# A nanobody against a Parabacteroides nucleotidyltransferase family protein

Target, a nucleotidyltransferase family protein from Parabacteroides: MKSLQEIIEILRIYKQETSTKYGIRKLGIFGSVARGEQTPNSDLDIFVDIQVPNPYILGDIHDDLEERTGYKIDLLRLRDNLNSLLYKNIQKDGILV

Starting nanobody, numbered sequentially: QVQLVESGGGLVQPGGSLRLSCAASGSTSSIFTMGWYRQAPGEQRESVASMNRRGYAKYADSVKGRFTISRDNAKNTVALQMNSLKPEDTAVYYCHAFDLTPDSHPDYWGQGTQVTVSS

Co-folded model of the target and the binder:
């Protein structure tokens, strides 16, 4: 089970390597892993902001992050007018890499 | 809407120190991160340091160990302590805030403050 700091570093490197390719403007974690409350079977909750929304790009990011982190990835795209508890949870717990 | 006001720039000799400060005002309750970017003439604007609301800091590799970011969430201020300054640190430094609301996620920028490192 990776530490929070290890996960952050993996994502930072990933963002640096792929941000131009995929148009990634923001990348971060939230949820139980961001709180340090993960179990061995916890999903890694990730939020991403991309310049041009594309389900193939999101799929590639999801698969890349599963491979690099070894966690099951729960990927959320940030978008306008998404009024939900998810924004509150990201505000409360989120860490932008 | 958020307004950012920087201070603390100036002229300093190599090896010297400066402290930049930035205050956010307006609708500040949804500010998620605050930090600093810089831009030298003819260069792209680059991230220098930022801090999440939880206090997680990140730094550009070129400034690690020399610069320290701090943030006061109650006052909505962020500061950058810059030590061991080099001529290559010469740039306009911009305060930056990432706001996250249910409706939008805009970036806000200050007007910039000049830092010049020269003999």
């Amino acid at each position: 089970m990776k530490s929070l700091q290890e996960i952050i570093e993996i994502l930072r490197i990933y963002k640096q390597e792929t941000s131009t390719k995929y148009g990634i403007r923001k990348l971060g974690i939230f949820g139980s892993v961001a709180r340090g409350e993960q179990t061995p079977n916890s999903d890694l909750d990730i939020f991403v902001d991309i310049q041009v929304p594309n389900p193939y790009i999101l799929g590639d990011i999801h698969d890349d992050l599963e491979e690099r982190t070894g966690y099951k990835i729960d990927l959320l795209r940030l978008r306008d007018n998404l009024n939900s508890l998810l924004y509150k949870n990201i505000q409360k717990d989120g860490i932008l890499v | 809407q958020v307004q950012l006001v920087e201070s603390g720039g100036g002229l300093v000799q190599p090896g010297g120190s400066l402290r930049l400060s930035c205050a956010a005002s307006g609708s500040t309750s949804s500010i998620f991160t605050m930090g600093w970017y810089r831009q030298a003439p003819g260069e792209q604007r680059e991230s220098v340091a930022s801090m999440n609301r939880r206090g997680y800091a990140k730094y550009a590799d070129s400034v690690k160990g020399r610069f320290t970011i701090s943030r006061d969430n109650a006052k909505n201020t962020v500061a950058l302590q810059m030590n061991s300054l080099k001529p290559e640190d010469t740039a306009v430094y911009y305060c930056h805030a990432f706001d996250l609301t249910p409706d939008s996620h805009p970036d806000y920028w200050g007007q910039g403050t000049q830092v010049t490192v020269s003999s």

All structures and effects on binding described here were computed predictions, not measurements.

## The binder's CDR loops

The first trial combined I31Q, K58E and S104K, with which the binder was predicted to bind far less avidly. Binder K58 had rested on target V97 and hydrogen-bonded to its backbone, close to the like charge of target K15, while binder I31 and S104 only grazed the target. The variant had no reliable modelled pose, so no single mutation could be blamed. The starting design remained the template, the best design so far.

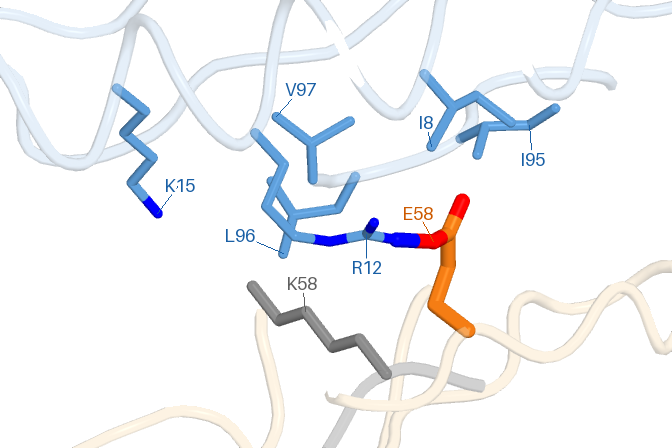
K58E near target K15 and V97, with the old side chain gray, the new one orange and target residues blue. The close-ups each come from a single predicted structure, whose polar contacts are dashed; the text counts only contacts that most of the models share.

Applied to this template, H105F was predicted to be highly detrimental. In CDR3, the histidine had hydrogen-bonded to target D49 and lain against L78 and R79. Phenylalanine cannot make that bond, but without a dependable pose the cause stayed uncertain. The mutation was dropped.

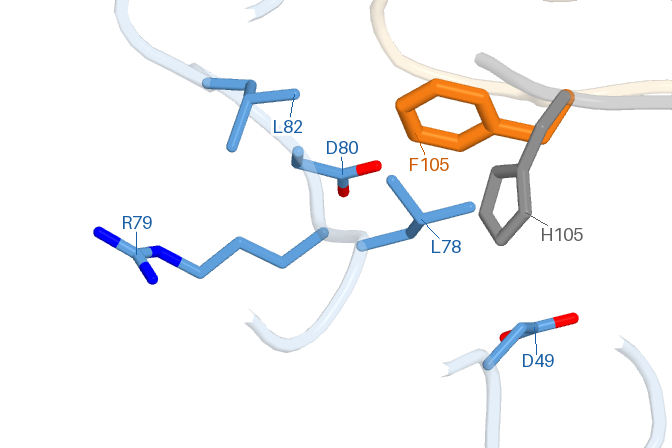
H105F beside target D49, L78 and R79.

With K58V in place, the binder far outperformed the template in the prediction. The CDR2 valine gave up lysine's contacts with target V97 and packed on helical I8, probably helping by removing a positive charge near target K15 and supplying a compact hydrophobic group. Binder Y56 also reached target L4, and binder R54 exchanged hydrogen bonds to the target backbone for a salt bridge with D93. This became the template.

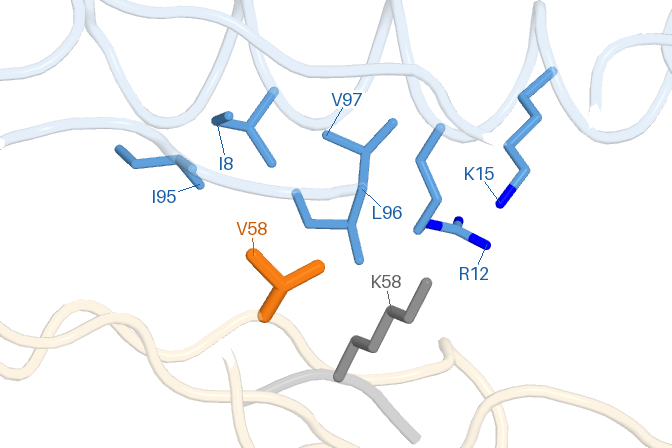
K58V among target I8, K15 and V97.

According to the prediction, T101S made the binder no better or worse at holding the target. Both CDR3 side chains merely brushed target Y87, so threonine's methyl group apparently contributed little. The template was unchanged.

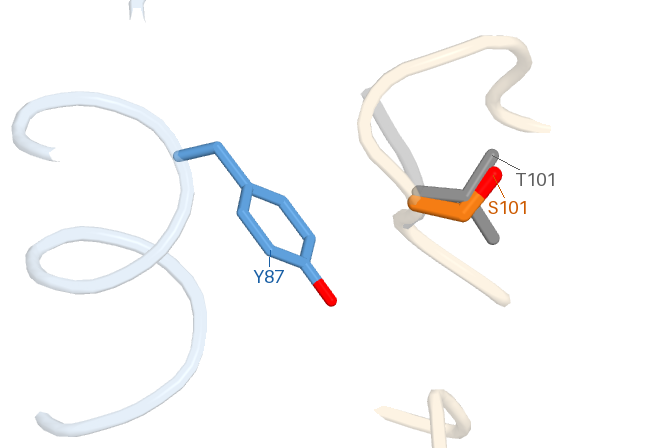
T101S next to target Y87.

## The helix bearing target Y87, I90 and Q91

The S30N and F32L variant looked like a better binder in the model. In CDR1, N30 kept serine's backbone hydrogen bond to target Q91, while L32 retained phenylalanine's packing on target I90, Q91 and G94 but no longer reached F47. The smaller leucine may have fitted more comfortably, although neither mutation was tested alone. Both entered the template.

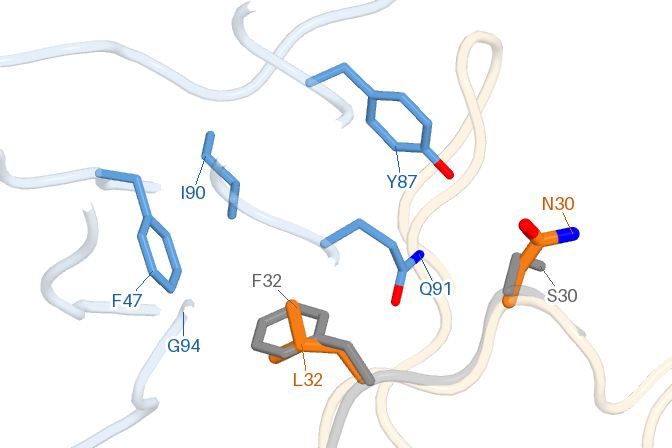
S30N and F32L with target F47, I90, Q91 and G94.

For L100N with P102A, predicted affinity was severely compromised. Binder L100 had covered target Y87 and I90 and made a backbone hydrogen bond to Q91; asparagine engaged only Y87. Alanine lost proline's packing on Y87 and its backbone bond to target N81, and binder H105 lost its bond to D49. Less hydrophobic cover and a looser CDR3 were plausible causes, and the pair was rejected.

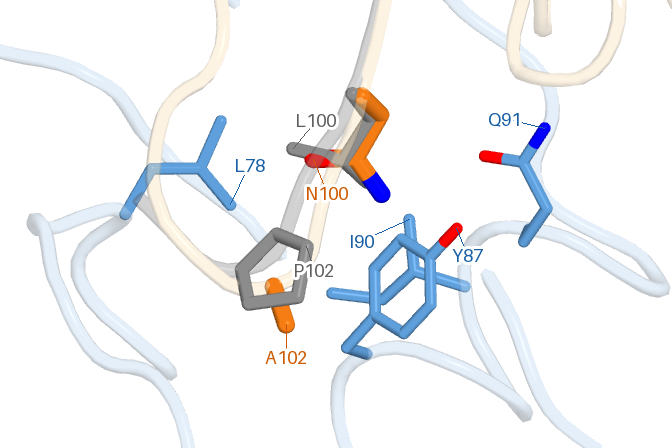
L100N and P102A facing target Y87, I90 and Q91.

With L32S and F98L, the binder was expected to bind much less avidly. Serine hydrogen-bonded to the backbone of target Q91 but abandoned I90 and G94. In CDR3, L98 still touched target K26 but, unlike phenylalanine, missed L96. Both mutations removed nonpolar contact, which the new bond apparently could not repay. Neither was kept.

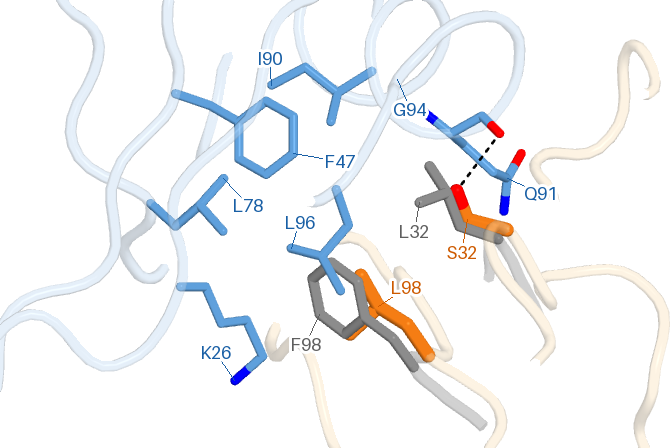
L32S and F98L with target K26, I90, Q91, G94 and L96.

Together, L32F and R54Y were predicted to be strongly detrimental. F32 regained target F47, but in CDR2, Y54 traded arginine's salt bridge with target D93 for packing and a hydrogen bond at K92. Binder N52 also lost its bond to the D93 backbone. The bulky tyrosine may have displaced CDR2, though its effect could not be separated from that of restoring F32. The template stood.

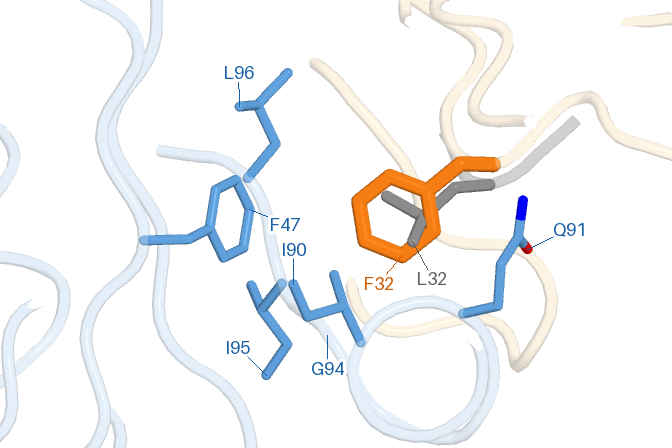
L32F against target F47, I90, Q91 and G94.

With Y59R and L100P in place, the binder underperformed the template in the model. Binder Y59 had scarcely reached target R12, and arginine found no stable partner. P100 packed on target Y87, I90 and Q91 but lacked leucine's backbone bond to Q91. The bonds from binder P102 to target N81 and binder H105 to target D49 also vanished, suggesting that proline had reshaped CDR3. Both mutations were discarded.

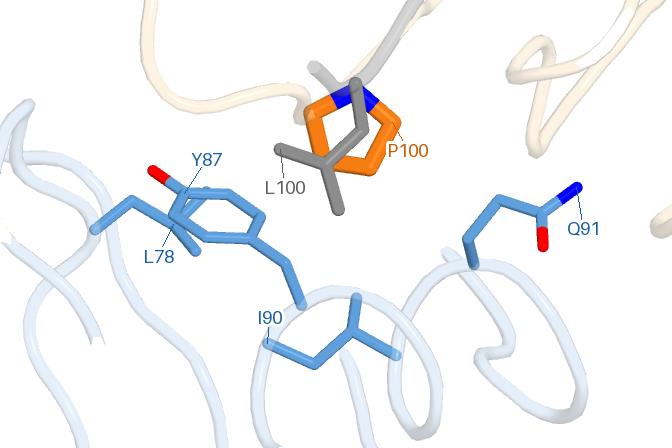
L100P beside target Y87, I90 and Q91.

According to the prediction, N30L made the binder worse at holding the target. Leucine lost the backbone hydrogen bond to target Q91 and hardly touched that residue, and CDR3 again lost its bonds to target N81 and D49. A small polar residue, as serine and asparagine both were, seemed better at positioning this backbone. N30 stayed.

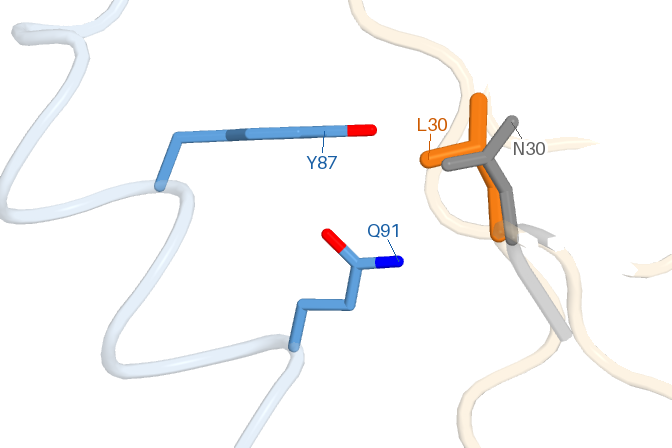
N30L near target Y87 and Q91.

## CDR2 and the tip of CDR3

The R54M, Y56G and D103A variant looked like a far worse binder in the model. M54 touched target D93 without a salt bridge, and binder position 103 remained marginal. Glycine removed the ring that had spanned target L4, I8 and I95. Uncovering that hydrophobic patch was the likeliest cause, though it was not isolated, and the variant was set aside.

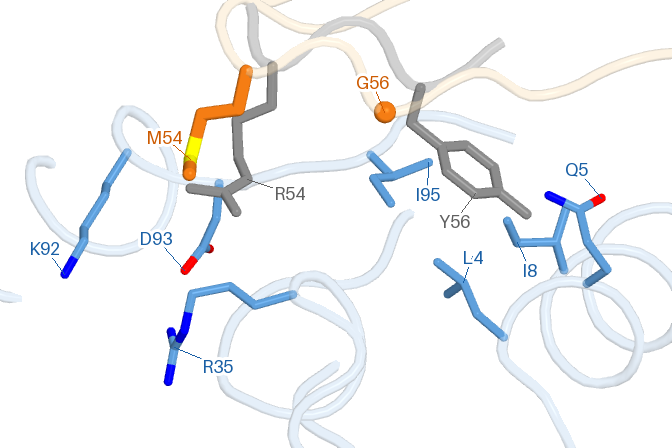
R54M and Y56G with target L4, I8, D93 and I95.

For N52Y, L100I and P102L together, predicted affinity was badly compromised. Binder N52 had hydrogen-bonded to the backbone of target D93 and G94 and packed on I95, a setting that tyrosine might crowd. Binder L100 and P102 had both rested on target Y87. No trustworthy pose emerged to distinguish these changes, and none was retained.

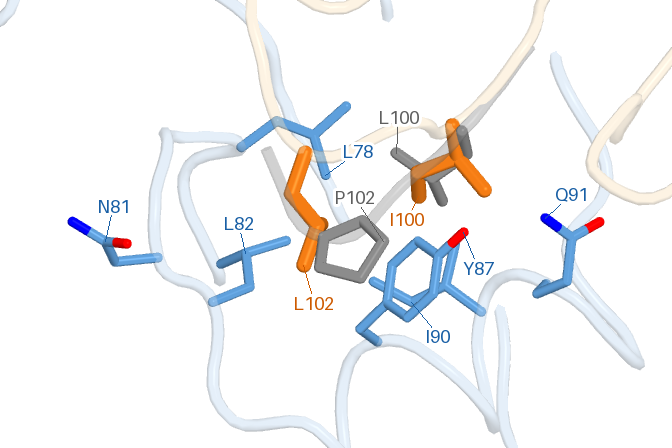
L100I and P102L, with the variant laid onto the earlier design's pose, near target N81, Y87 and I90.

With R54I, the binder was expected to bind about as before. Isoleucine packed on target D93 without the salt bridge, while binder R53 gained contact with target Q91. The charge at position 54 therefore seemed dispensable, and its loss alone a poor explanation for the earlier setbacks. The template kept R54.

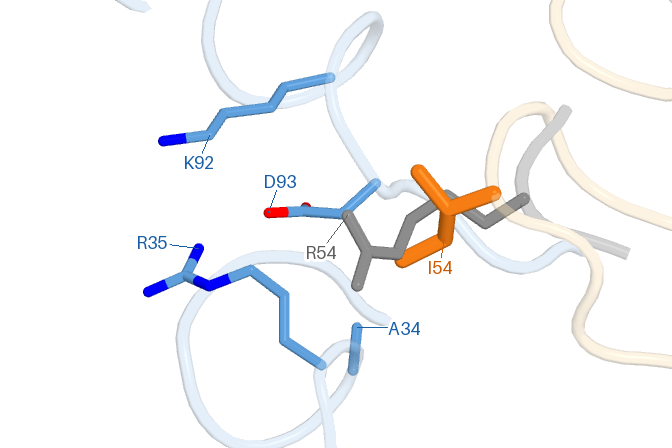
R54I beside target D93.

## CDR3 and the target's D49 and L78–N81 region

Applied together, T101S, H105F and P106E were predicted to be beneficial. F105 packed on target D49, L78 and R79 without histidine's hydrogen bond, and the backbone bond to target N81 passed from binder P102 to D103. S101 still only skimmed target Y87, and neither residue at 106 made lasting contact, so the contacts did not explain the gain. H105F had fared badly in the starting design, so its effect seemed to depend on context. This variant became the template.

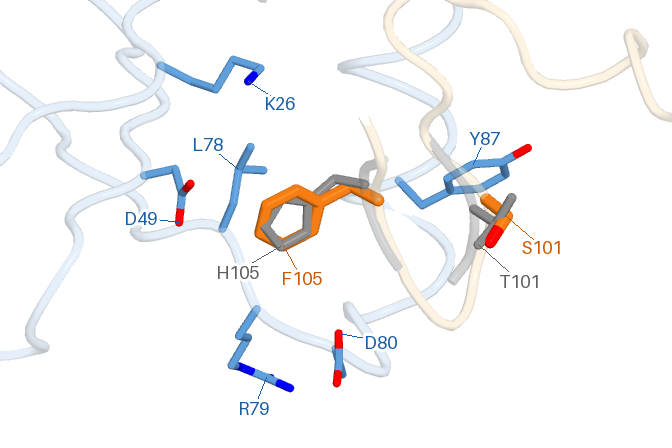
T101S and H105F with target D49, L78, R79 and Y87.

With the reversion S101T in place, the binder matched the template in the prediction. Contact with target Y87 stayed slight, and binder P102 recovered its backbone bond to N81. Either small hydroxyl residue seemed to serve, and S101 remained.

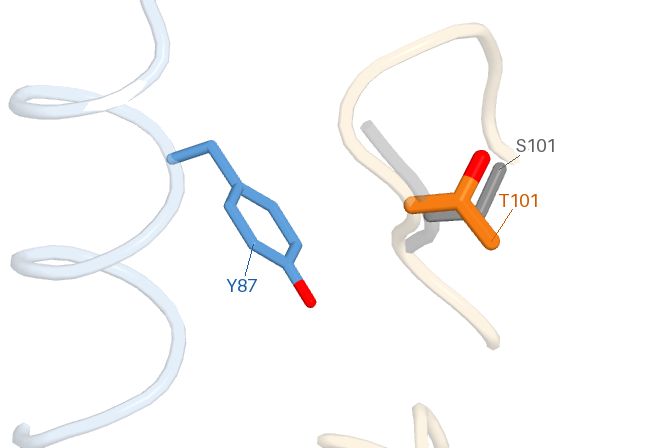
S101T next to target Y87.

According to the prediction, I31L with D103Y left the binder no better or worse. Like isoleucine, L31 only grazed target Q91. Y103 preserved aspartate's bond to target N81, which joined backbone to backbone and so presumably tolerated a very different side chain. Neither mutation was adopted.

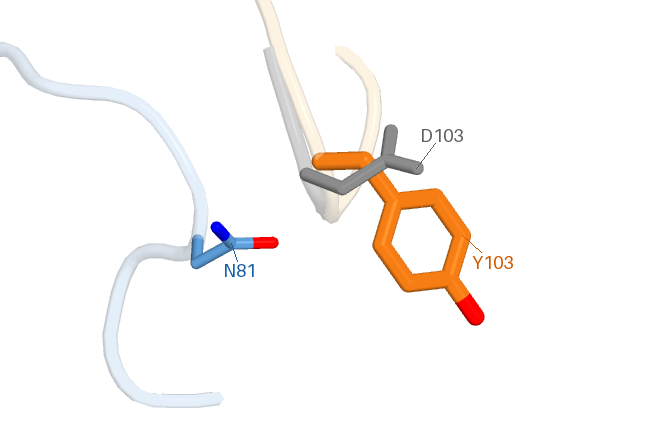
D103Y beside target N81.

The S101T and F105H variant looked like neither a better nor a worse binder in the model. T101 remained peripheral, while histidine restored the hydrogen bond to target D49 and packed on D49 and L78 but not R79. Either ring thus seemed acceptable here. Of the mutations last adopted, only P106E remained in this variant, hinting that it had helped indirectly, perhaps through loop shape. The template was retained.

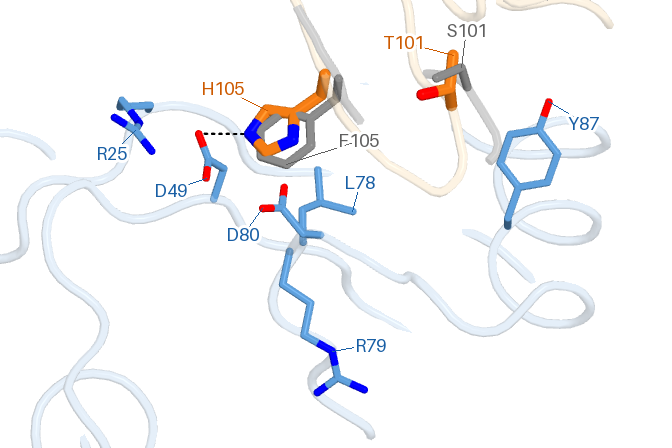
F105H and S101T with target D49, L78, R79 and Y87.

## CDR2 and the target's N-terminal helix

For Y56F, predicted affinity was essentially unaltered. Phenylalanine kept the packing on target L4, I8 and I95 and added Q5, implying that the ring mattered more than the hydroxyl. Y56 stayed in the template.

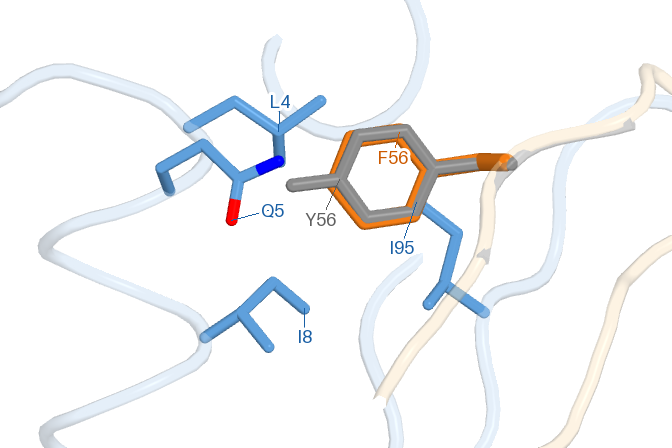
Y56F against target L4, Q5, I8 and I95.

With Y59V, the binder was expected to bind much as before. Tyrosine's faint contact with target R12 disappeared, as did the salt bridge between binder framework K64 and target E9, with no evident cost. The mutation was not carried forward.

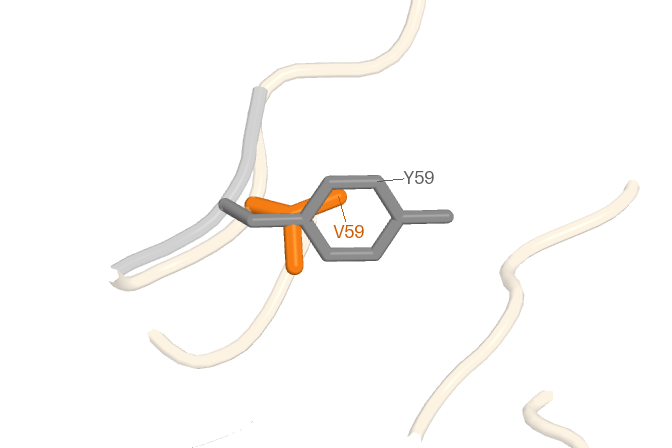
Y59V, with no target residue close enough to be drawn.

## The whole interface

The best design carried S30N, F32L, K58V, T101S, H105F and P106E. It had a confidently modelled interface and was predicted to bind far better than the starting nanobody.

Final sequence: QVQLVESGGGLVQPGGSLRLSCAASGSTSNILTMGWYRQAPGEQRESVASMNRRGYAVYADSVKGRFTISRDNAKNTVALQMNSLKPEDTAVYYCHAFDLSPDSFEDYWGQGTQVTVSS

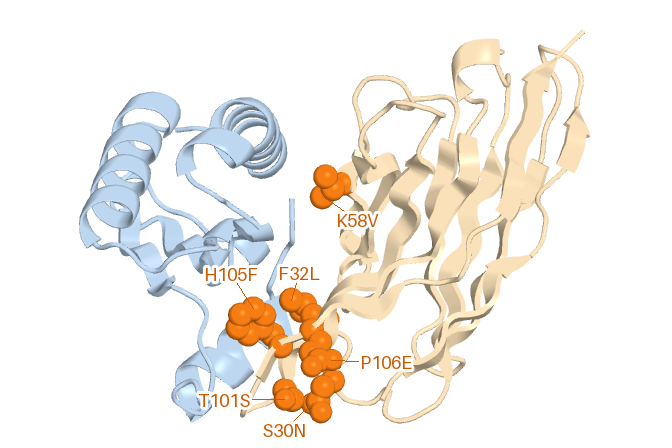
The final complex, with the target pale blue, the binder pale orange and the side chains that differ from the start as orange spheres.

The predictions favored hydrophobic cover of the target's exposed nonpolar patches: an aromatic ring at binder 56 and valine at 58 over target L4, I8 and I95; leucines at 32 and 100 around target Y87, I90 and Q91; and phenylalanine at 98 on target K26 and L96. Much of this evidence came from combined mutations, with K58V the clearest individual gain.

Around these patches, the preferred designs had a small polar residue at binder 30 for the backbone bond to target Q91, N52 bonding to the backbone of target D93 and G94, and P102 on target Y87. Binder 105 accepted histidine or phenylalanine in the final context, with E106 beside it. The binder's D107 salt bridge to target K26 was present but untested, while positions 31, 59, 101 and 103 tolerated substitution, and 54 accepted isoleucine.

The predictions argued against lysine at binder 58 and leucine at 30, and against combinations that shrank or made polar the hydrophobic contacts, put proline at 100, or placed tyrosine at 52 or 54.